# Editing a minibinder against TusD

The binder covers a mixed surface on TusD, a sulfurtransferase complex subunit from an unclassified member of the Halieaceae. A strand edge offers backbone hydrogen bonds, a neighbouring helix adds a hydrophobic patch, and basic side chains line the rim.

Target sequence: MKTLSLLIKNEPALTSGSVRFARATAATSTRVDCVFFFGKGVLHATGDNKQFWSSWARSTGARLVLCSASAETCGLLADDDFSVEGLGELIATGLNSHRVVSFG

Starting binder, 71 residues: MSKETIKKLLAEKKEEIEENGYDNVDVSFTLKENAKGEPVVIVHIDGLSAEDQIELAKIILKIFEEIDEDD

In silico complex, binder last:
């Protein structure tokens, strides 16, 4: 089975396509393993987008990961749905992934 | 599918996307290998058009299906 990861590098207003892409995977056999949020992308973990990502991840089994440096800059902490990881985790994911879609 | 065949497919799909005129969205592809030597397809999407991004999502997922169906 091929693994798919999403990279989201900018604020929700500039990367709303990531939410639409994630929804579109439900109509296919493609499943997202992990969503990585970087820079202002970590703001997806706030407001209405947080509720979407949390619900979507629970239903799909995907991991939601905030870049630790970016989360710190934006005052965000890990919770039940979003983990916080360093750049090393992004690199490891790239080494183990087959498909990546990057928004930003 | 071989890395060379995937590269040709991605080039053809990029030309089709450019011809279809997704004016406010930029799409590009990168082809790499993972630690196991397997092909990794990276799709870069940059831009603001939400309506085009729904259609682009469908196109991208279909590309992944085409690559995966060839075993």
């Amino acid at each position: 089975m091929k693994t798919l990861s999403l990279l989201i590098k900018n604020e929700p207003a500039l990367t709303s396509g990531s939410v639409r892409f994630a929804r579109a995977t439900a109509a296919t056999s493609t499943r997202v393993d992990c969503v990585f949020f970087f820079g202002k992308g970590v703001l997806h973990a706030t407001g209405d987008n947080k509720q979407f990502w949390s619900s979507w991840a629970r239903s799909t089994g995907a991991r939601l990961v905030l870049c630790s440096a970016s989360a710190e800059t934006c005052g965000l902490l890990a919770d039940d749905d979003f983990s916080v990881e360093g750049l090393g985790e992004l690199i490891a994911t790239g080494l183990n992934s087959h498909r990546v879609v990057s928004f930003g | 599918m071989s890395k060379e065949t995937i590269k040709k497919l991605l080039a053809e799909k990029k030309e089709e996307i450019e011809e279809n005129g997704y004016d406010n969205v930029d799409v590009s592809f990168t082809l790499k290998e993972n630690a196991k030597g397997e092909p990794v397809v990276i799709v870069h999407i940059d831009g603001l058009s939400a309506e085009d991004q729904i259609e682009l999502a469908k196109i991208i997922l279909k590309i992944f299906e085409e690559i995966d169906e060839d075993d």

The binder's second strand pairs with the target from His98 to Gly104. Its second helix covers target Phe21, sets Phe64 against target Leu4, Arg99 and Val101, and ends with a salt bridge from Asp68 to target Arg99.

Each step edits the template, meaning the best binder so far. All structures and binding changes here come from a model's predictions of each variant's interface, and none is measured.

## Step 1: Glu38Arg

Problem: What follows from reversing this charge on the binder's pairing strand?

Solution: Predicted binding is reduced, so the template stays. Like glutamate, arginine hydrogen-bonds to target His98, and it also reaches the target's Asn96 backbone. However, binder Val40 loses target Ser97 and His98, and binder Leu61 loses target Ala24, which may outweigh the new bond.

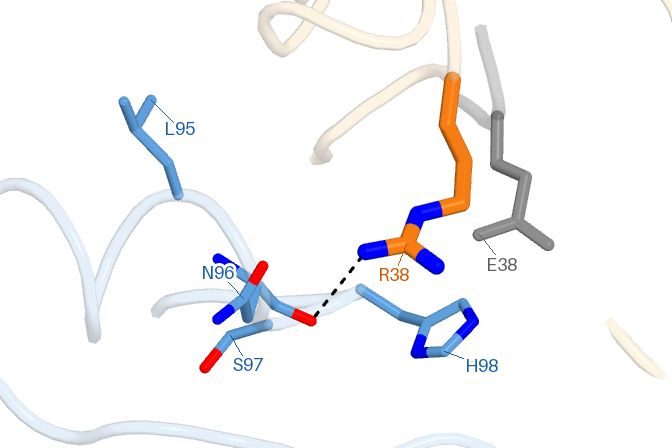
Glu38Arg, with the old side chain gray, the new one orange, and target Leu95 through His98 blue. Here and below, any dashes link polar atoms that lie close in one sampled model; a bond that most other predictions lack is treated as absent in the text.

## Step 2: Val40Ala, Leu48Tyr, Ala57Lys, Phe64Ile

Problem: How does the binder fare when two interface side chains shrink and two grow?

Solution: The calculation disfavors the set, and it is dropped. Tyr48 still meets target Leu14, and Lys57 extends beyond target Phe21 to Arg20 and Ala24. Ala40, though, gives up target Ser97, and Ile64 gives up target Val101. Thinner packing along the strand is a plausible cause, but no single edit can be blamed.

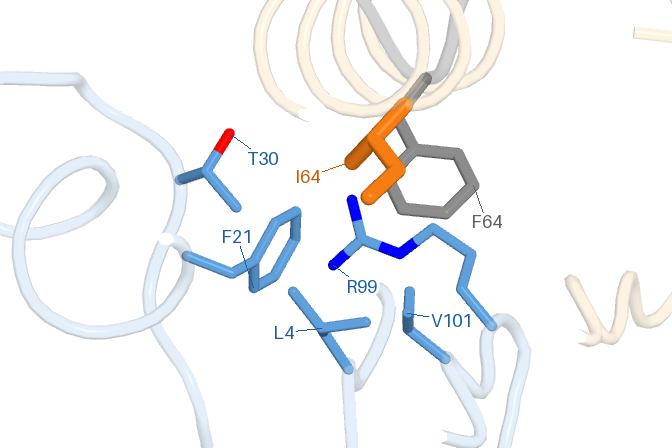
Phe64Ile among target Leu4, Phe21, Thr30, Arg99 and Val101.

## Step 3: Asn34Arg, Val40Met, Gln53Leu, Asp68Ser

Problem: What happens with longer side chains near target His98 and two polar helix residues replaced?

Solution: Predicted binding is greatly reduced, and the template is kept. The model cannot place this variant reliably, so its contacts are unknown. Leucine cannot make Gln53's hydrogen bond to the target's Gly17 backbone, nor serine Asp68's salt bridge to target Arg99, and either loss could contribute.

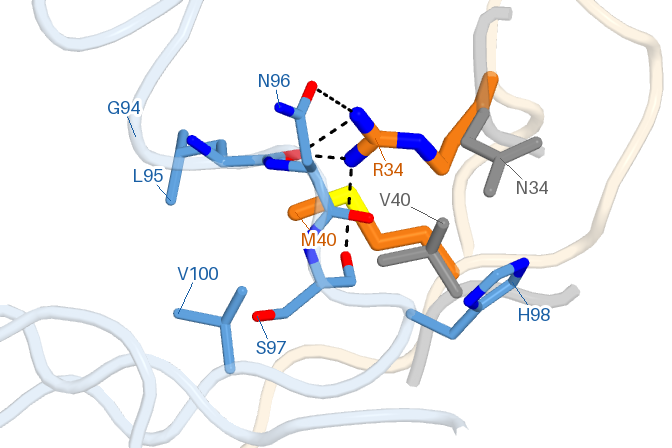
Asn34Arg and Val40Met beside target Gly94 through His98 and Val100.

## Step 4: Glu38Asp, Ile42Val, Phe64Glu, Glu65Asp

Problem: What comes of shortening three side chains and exchanging an aromatic ring for an acid?

Solution: The variant is strongly disfavored by the calculation and is set aside. No dependable bound structure emerges. In the template, Phe64 lies against target Leu4, Arg99 and Val101. A carboxylate would probably be costly to bury there, even near arginine, although the other edits may share the responsibility.

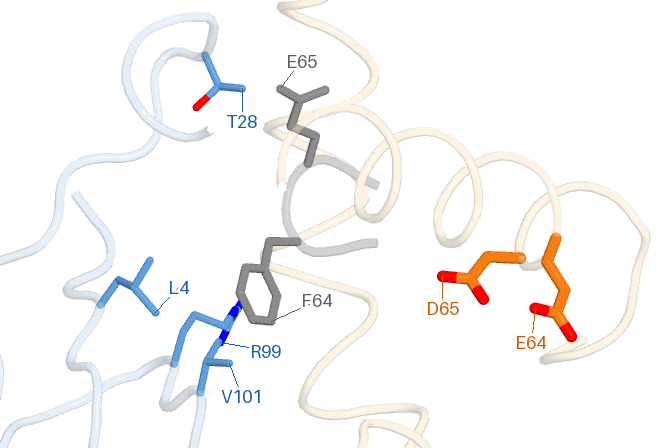
Phe64Glu and Glu65Asp laid onto the template's pose, near target Leu4, Thr28, Arg99 and Val101.

## Step 5: Asp23Ala, Val41Ile, Val43Ala, Gln53Met

Problem: How does resizing two strand valines combine with nonpolar replacements in a loop and the second helix?

Solution: Predicted binding is essentially unchanged, as is the template. Binder positions 41 and 43 keep their backbone pairing, though Ala43 loses target Val101. Met53 trades the hydrogen bond to target Gly17 for contact with target Arg20, Phe21 and Phe103, while position 23 has no lasting partner. Gains and losses may cancel.

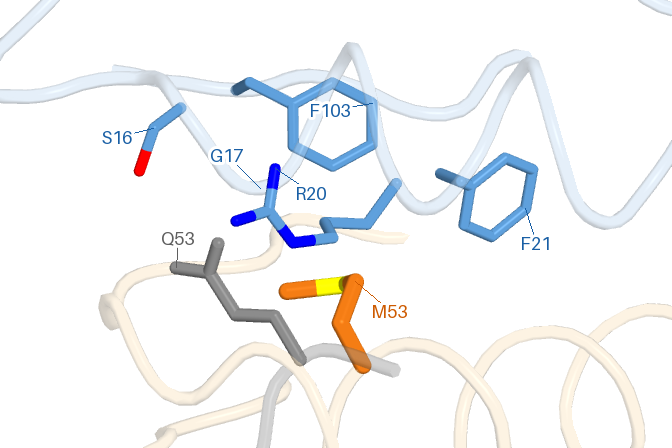
Gln53Met with target Ser16, Gly17, Arg20, Phe21 and Phe103.

## Step 6: Ala50Gly

Problem: Does removing a methyl group near the start of the second helix matter?

Solution: Predicted binding is improved, and Gly50 enters the template. Either residue only grazes target Arg20, but the binder's adjacent Ser49 now touches and hydrogen-bonds to target Ser16. Glycine's backbone freedom may let this segment settle closer to the target helix.

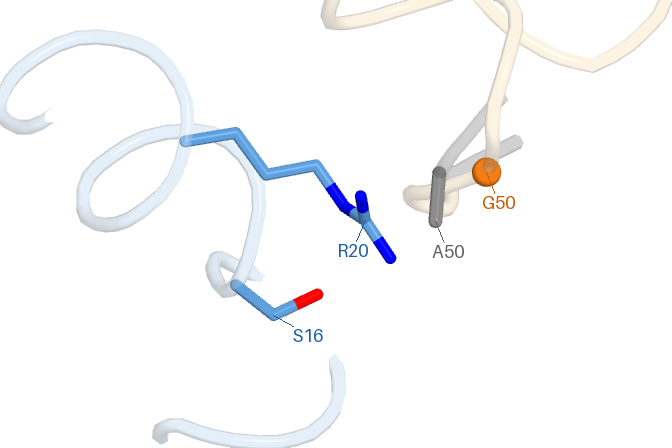
Ala50Gly near target Ser16 and Arg20.

## Step 7: Gln53Met

Problem: What does methionine at position 53 do on its own?

Solution: The calculation has no clear preference, so Gln53 remains. In this template, glutamine rests against target Gly17 without a hydrogen bond. Methionine adds target Arg20, Phe21 and Phe103, but binder Ser49 lets go of target Ser16, perhaps offsetting the wider packing.

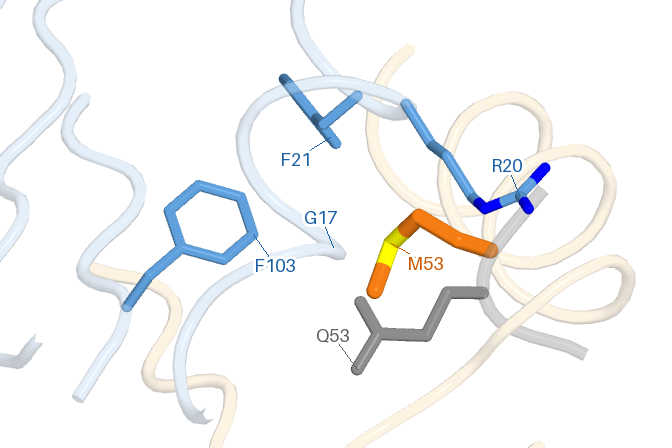
Gln53Met facing target Gly17, Arg20, Phe21 and Phe103.

## Step 8: Ala57Leu

Problem: How is a larger hydrophobic residue received opposite target Phe21?

Solution: Leucine reduces predicted binding and is not kept. It retains target Phe21 and reaches Arg20, yet binder Val43 parts from target Val101 and binder Ser49 from target Ser16. Extra bulk at this close approach may nudge the binder out of position.

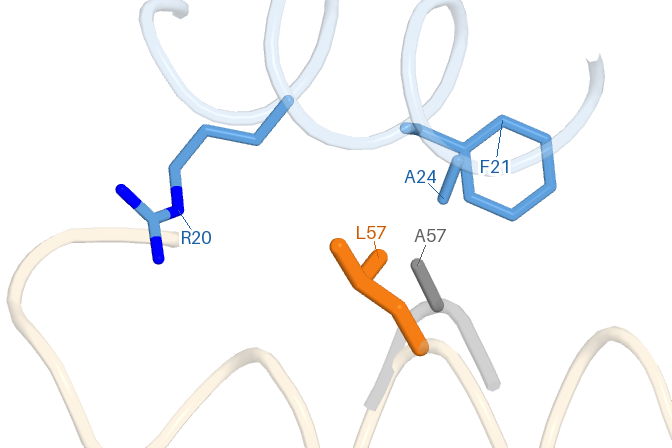
Ala57Leu opposite target Arg20, Phe21 and Ala24.

## Step 9: Val40Ile, Ala57Ser

Problem: What is the effect of an extra methyl on the strand and a hydroxyl on the helix?

Solution: The pair leaves predicted binding about level, and neither edit is adopted. Ile40 meets target His98 as valine does, and Ser57 meets target Phe21 as alanine does. Position 57 appears to tolerate some polarity in a small side chain.

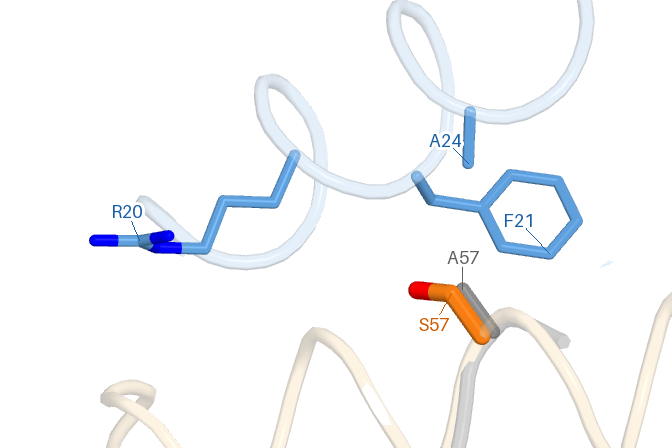
Ala57Ser beside target Arg20, Phe21 and Ala24.

## Step 10: Asp68Glu

Problem: What happens when this acid keeps its charge and grows by one methylene?

Solution: Predicted binding is sharply reduced, so Asp68 stays. Glutamate preserves both the contact with target Lys2 and the salt bridge to target Arg99, and adds packing against that arginine. The contacts do not explain so large a drop.

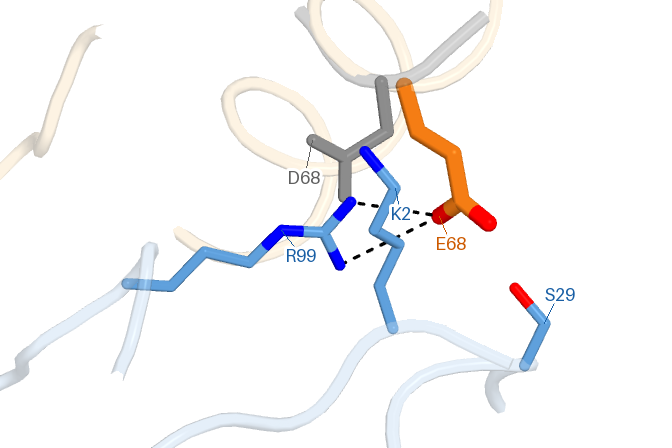
Asp68Glu with target Lys2, Ser29 and Arg99.

## Step 11: Glu38Tyr, Val40Met, Leu48Lys, Ala57Ser

Problem: How do bulkier strand residues fare alongside a loop lysine and a helix serine?

Solution: The set is neither favored nor disfavored by the calculation, and the template holds. Met40 adds target Ser97, and Lys48 lies more fully against target Leu14. In exchange, Tyr38 lacks glutamate's hydrogen bond to target His98, and binder Ser49 loses target Ser16. The changes seem to balance.

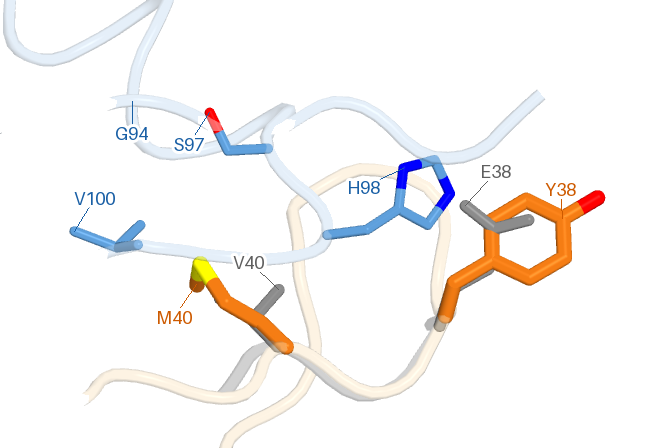
Val40Met and Glu38Tyr near target Gly94, Ser97, His98 and Val100.

## Step 12: Val43Ile, Ile54Val

Problem: What if a strand valine and a helix isoleucine trade places?

Solution: The swap reduces predicted binding and is discarded. Ile43 keeps its backbone bonds to target Val100 and Ser102 but loses Val101, while Val54 largely withdraws from target Arg20. Awkward bulk at 43 or shorter reach at 54 could be responsible.

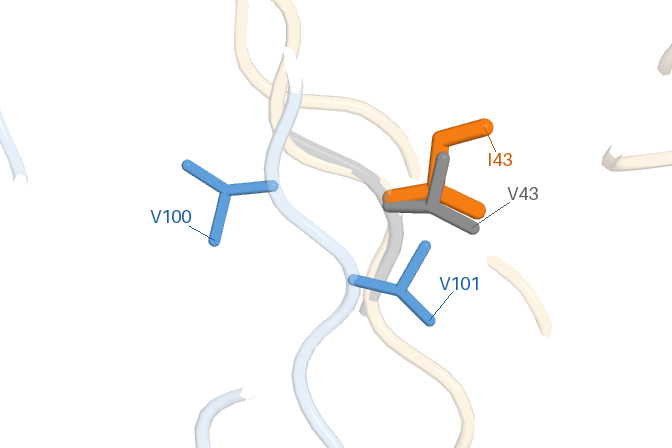
Val43Ile next to target Val100 and Val101.

## Step 13: Val41Ile, Leu48Asp, Ile54Leu, Asp71Asn

Problem: What results from an acid in the loop before the second helix, plus three conservative edits?

Solution: The calculation favors this variant, and all four edits join the template. Whereas Leu48 only brushes target Leu14, Asp48 contacts it and hydrogen-bonds to the backbone and side chain of target Ser16, taking over from binder Ser49. Ile41 preserves the strand pairing, Leu54 sits only lightly by target Arg20, and Asn71 has no stable partner. Asp48 is a likely contributor, since aspartate suits the exposed donors at a helix's start, but it is not tested alone.

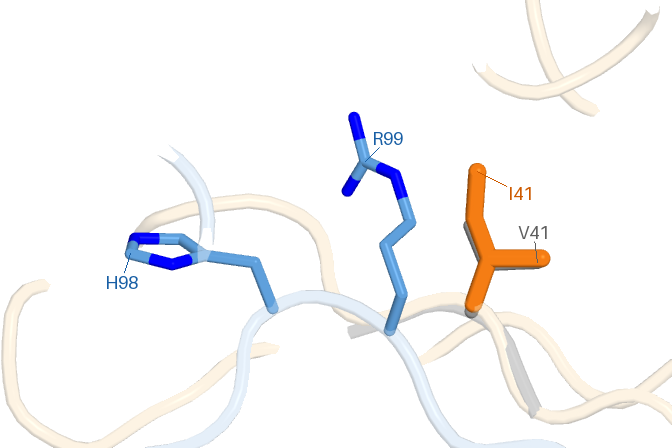
Val41Ile alongside target His98 and Arg99.

## Step 14: Gln53Ile, Asp68Asn

Problem: How does the helix respond to a branched hydrophobe at 53 and a neutral amide at 68?

Solution: Predicted binding is reduced, and both edits are dropped. Ile53 touches target Gly17 as glutamine does. Asn68 makes a hydrogen bond to target Arg99 in place of the salt bridge, and binder Phe64 loses target Leu4. The missing charge may matter, though its effect is not isolated.

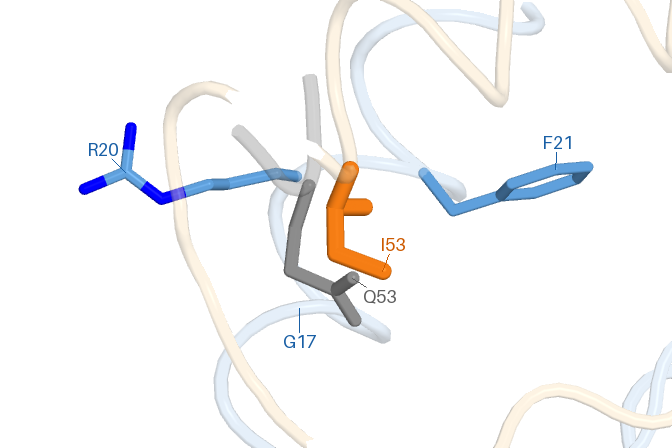
Gln53Ile near target Gly17, Arg20 and Phe21.

## Step 15: Ile41Met, Phe64Asp

Problem: What do a flexible methionine and a short acid do around target Arg99?

Solution: The calculation heavily disfavors them, leaving the template as it is. The variant's placement is too uncertain to read contacts from. As in step 4, an acid replaces the ring that covers target Leu4 and Val101, suggesting a need for hydrophobic cover, although both variants carry other edits.

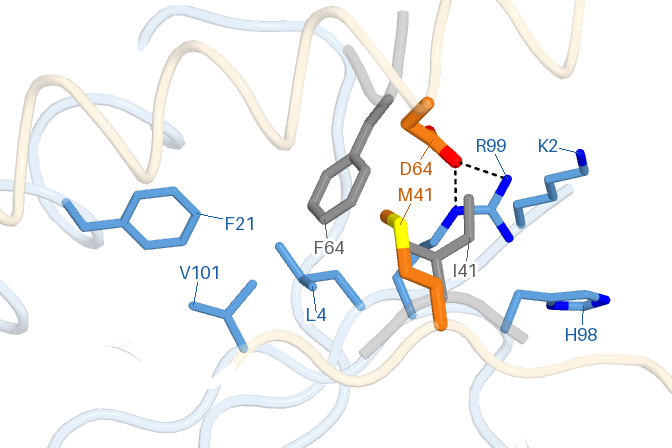
Ile41Met and Phe64Asp with target Lys2, Leu4, Phe21, His98, Arg99 and Val101.

## Step 16: Leu9Phe

Problem: Does an aromatic residue in the binder's first helix make a difference?

Solution: Predicted binding is about the same, and Leu9 is retained. Neither side chain engages the target consistently. Binder Phe64 slips away from target Leu4, with no evident cost.

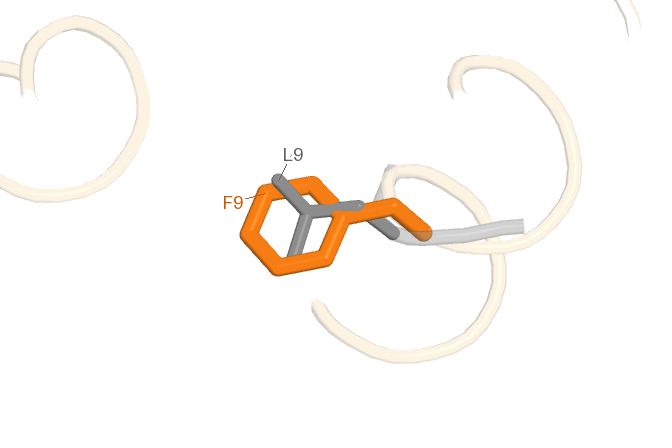
Leu9Phe, with no target residue close enough to be drawn.

## Step 17: Thr5Glu, Val43Ala

Problem: What follows from an acid in the first helix and a smaller residue in the pairing strand?

Solution: Together they improve predicted binding, and both enter the template. Position 5 has no steady target contact, and Ala43 keeps its backbone bonds while losing target Val101. Farther away, binder Gln53 gains hydrogen bonds to the backbone of target Leu14 and Gly17, as binder Asp48 gives up its bonds to target Ser16. The smaller strand residue may let the binder reseat, but a role for Glu5 cannot be excluded.

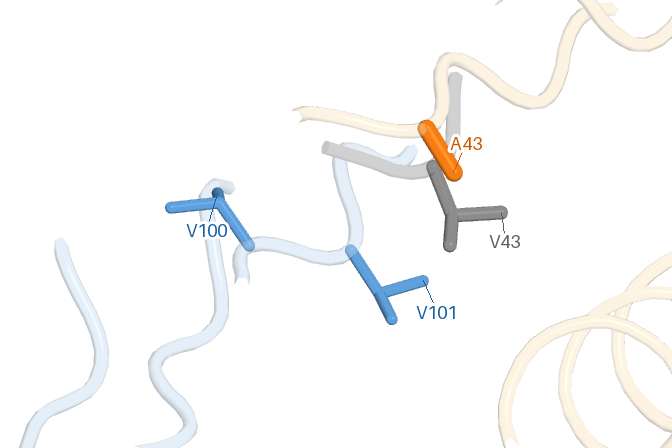
Val43Ala beside target Val100 and Val101.

## Step 18: Gln53Met

Problem: How does methionine at 53 compare with glutamine in the current template?

Solution: Here it is disfavored by the calculation, and Gln53 stays. Methionine touches target Gly17 and Arg20 but cannot replace glutamine's hydrogen bonds to the backbone of target Leu14 and Gly17. The same edit is neutral in step 7, probably because glutamine has less to lose there.

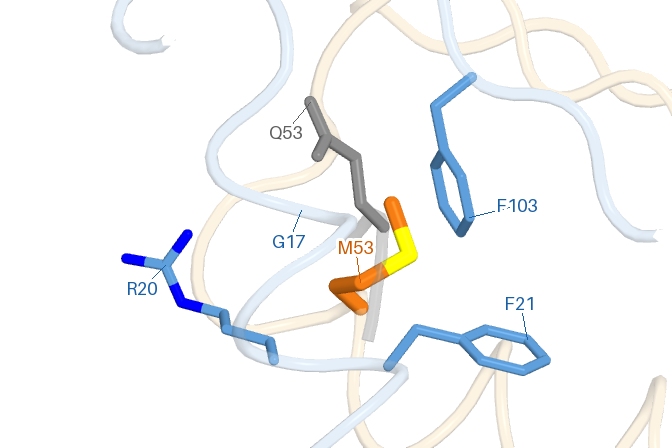
Gln53Met, with the old binder laid onto the new pose, near target Gly17, Arg20, Phe21 and Phe103.

## The resulting design

The best design is the template from step 17, whose predicted binding is greatly improved over the start, with a confidently modelled interface. It carries Thr5Glu, Val41Ile, Val43Ala, Leu48Asp, Ala50Gly, Ile54Leu and Asp71Asn.

Final binder: MSKEEIKKLLAEKKEEIEENGYDNVDVSFTLKENAKGEPVIIAHIDGDSGEDQLELAKIILKIFEEIDEDN

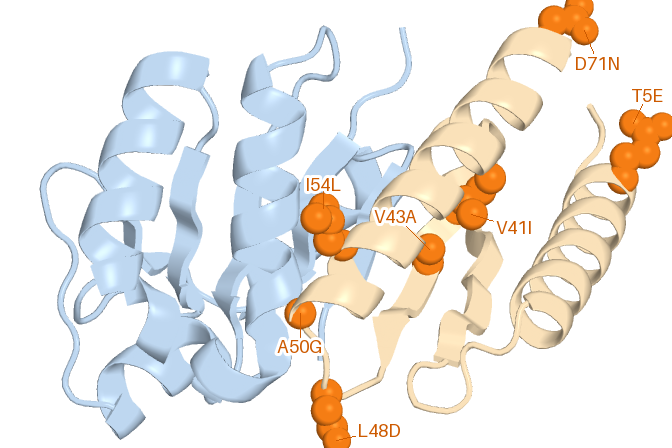
The whole final complex, with the target pale blue, the binder pale orange, and side chains that differ from the start as orange spheres.

## What TusD wants from a binder

The predictions favor a strand whose backbone at binder positions 41, 43 and 45 pairs with target His98, Val100, Ser102 and Gly104. Alanine is enough at 43.

On the binder's helix, they favor a small residue at 57 opposite target Phe21, flanked by leucines at 54 and 61. Phenylalanine at 64 covers the hydrophobic patch by target Leu4, and aspartate at 68 pairs with target Arg99. Near the start of the target helix, they favor glycine at binder position 50 and polar side chains that can form hydrogen bonds, notably Gln53 in the final design.

The predictions argue against bulk at 57, arginine at 38 and even the conservative glutamate at 68. Acids at 64 also look unsuitable, though they appear only alongside other edits. Added contact at one position brings little predicted benefit when it comes with losses elsewhere along the interface.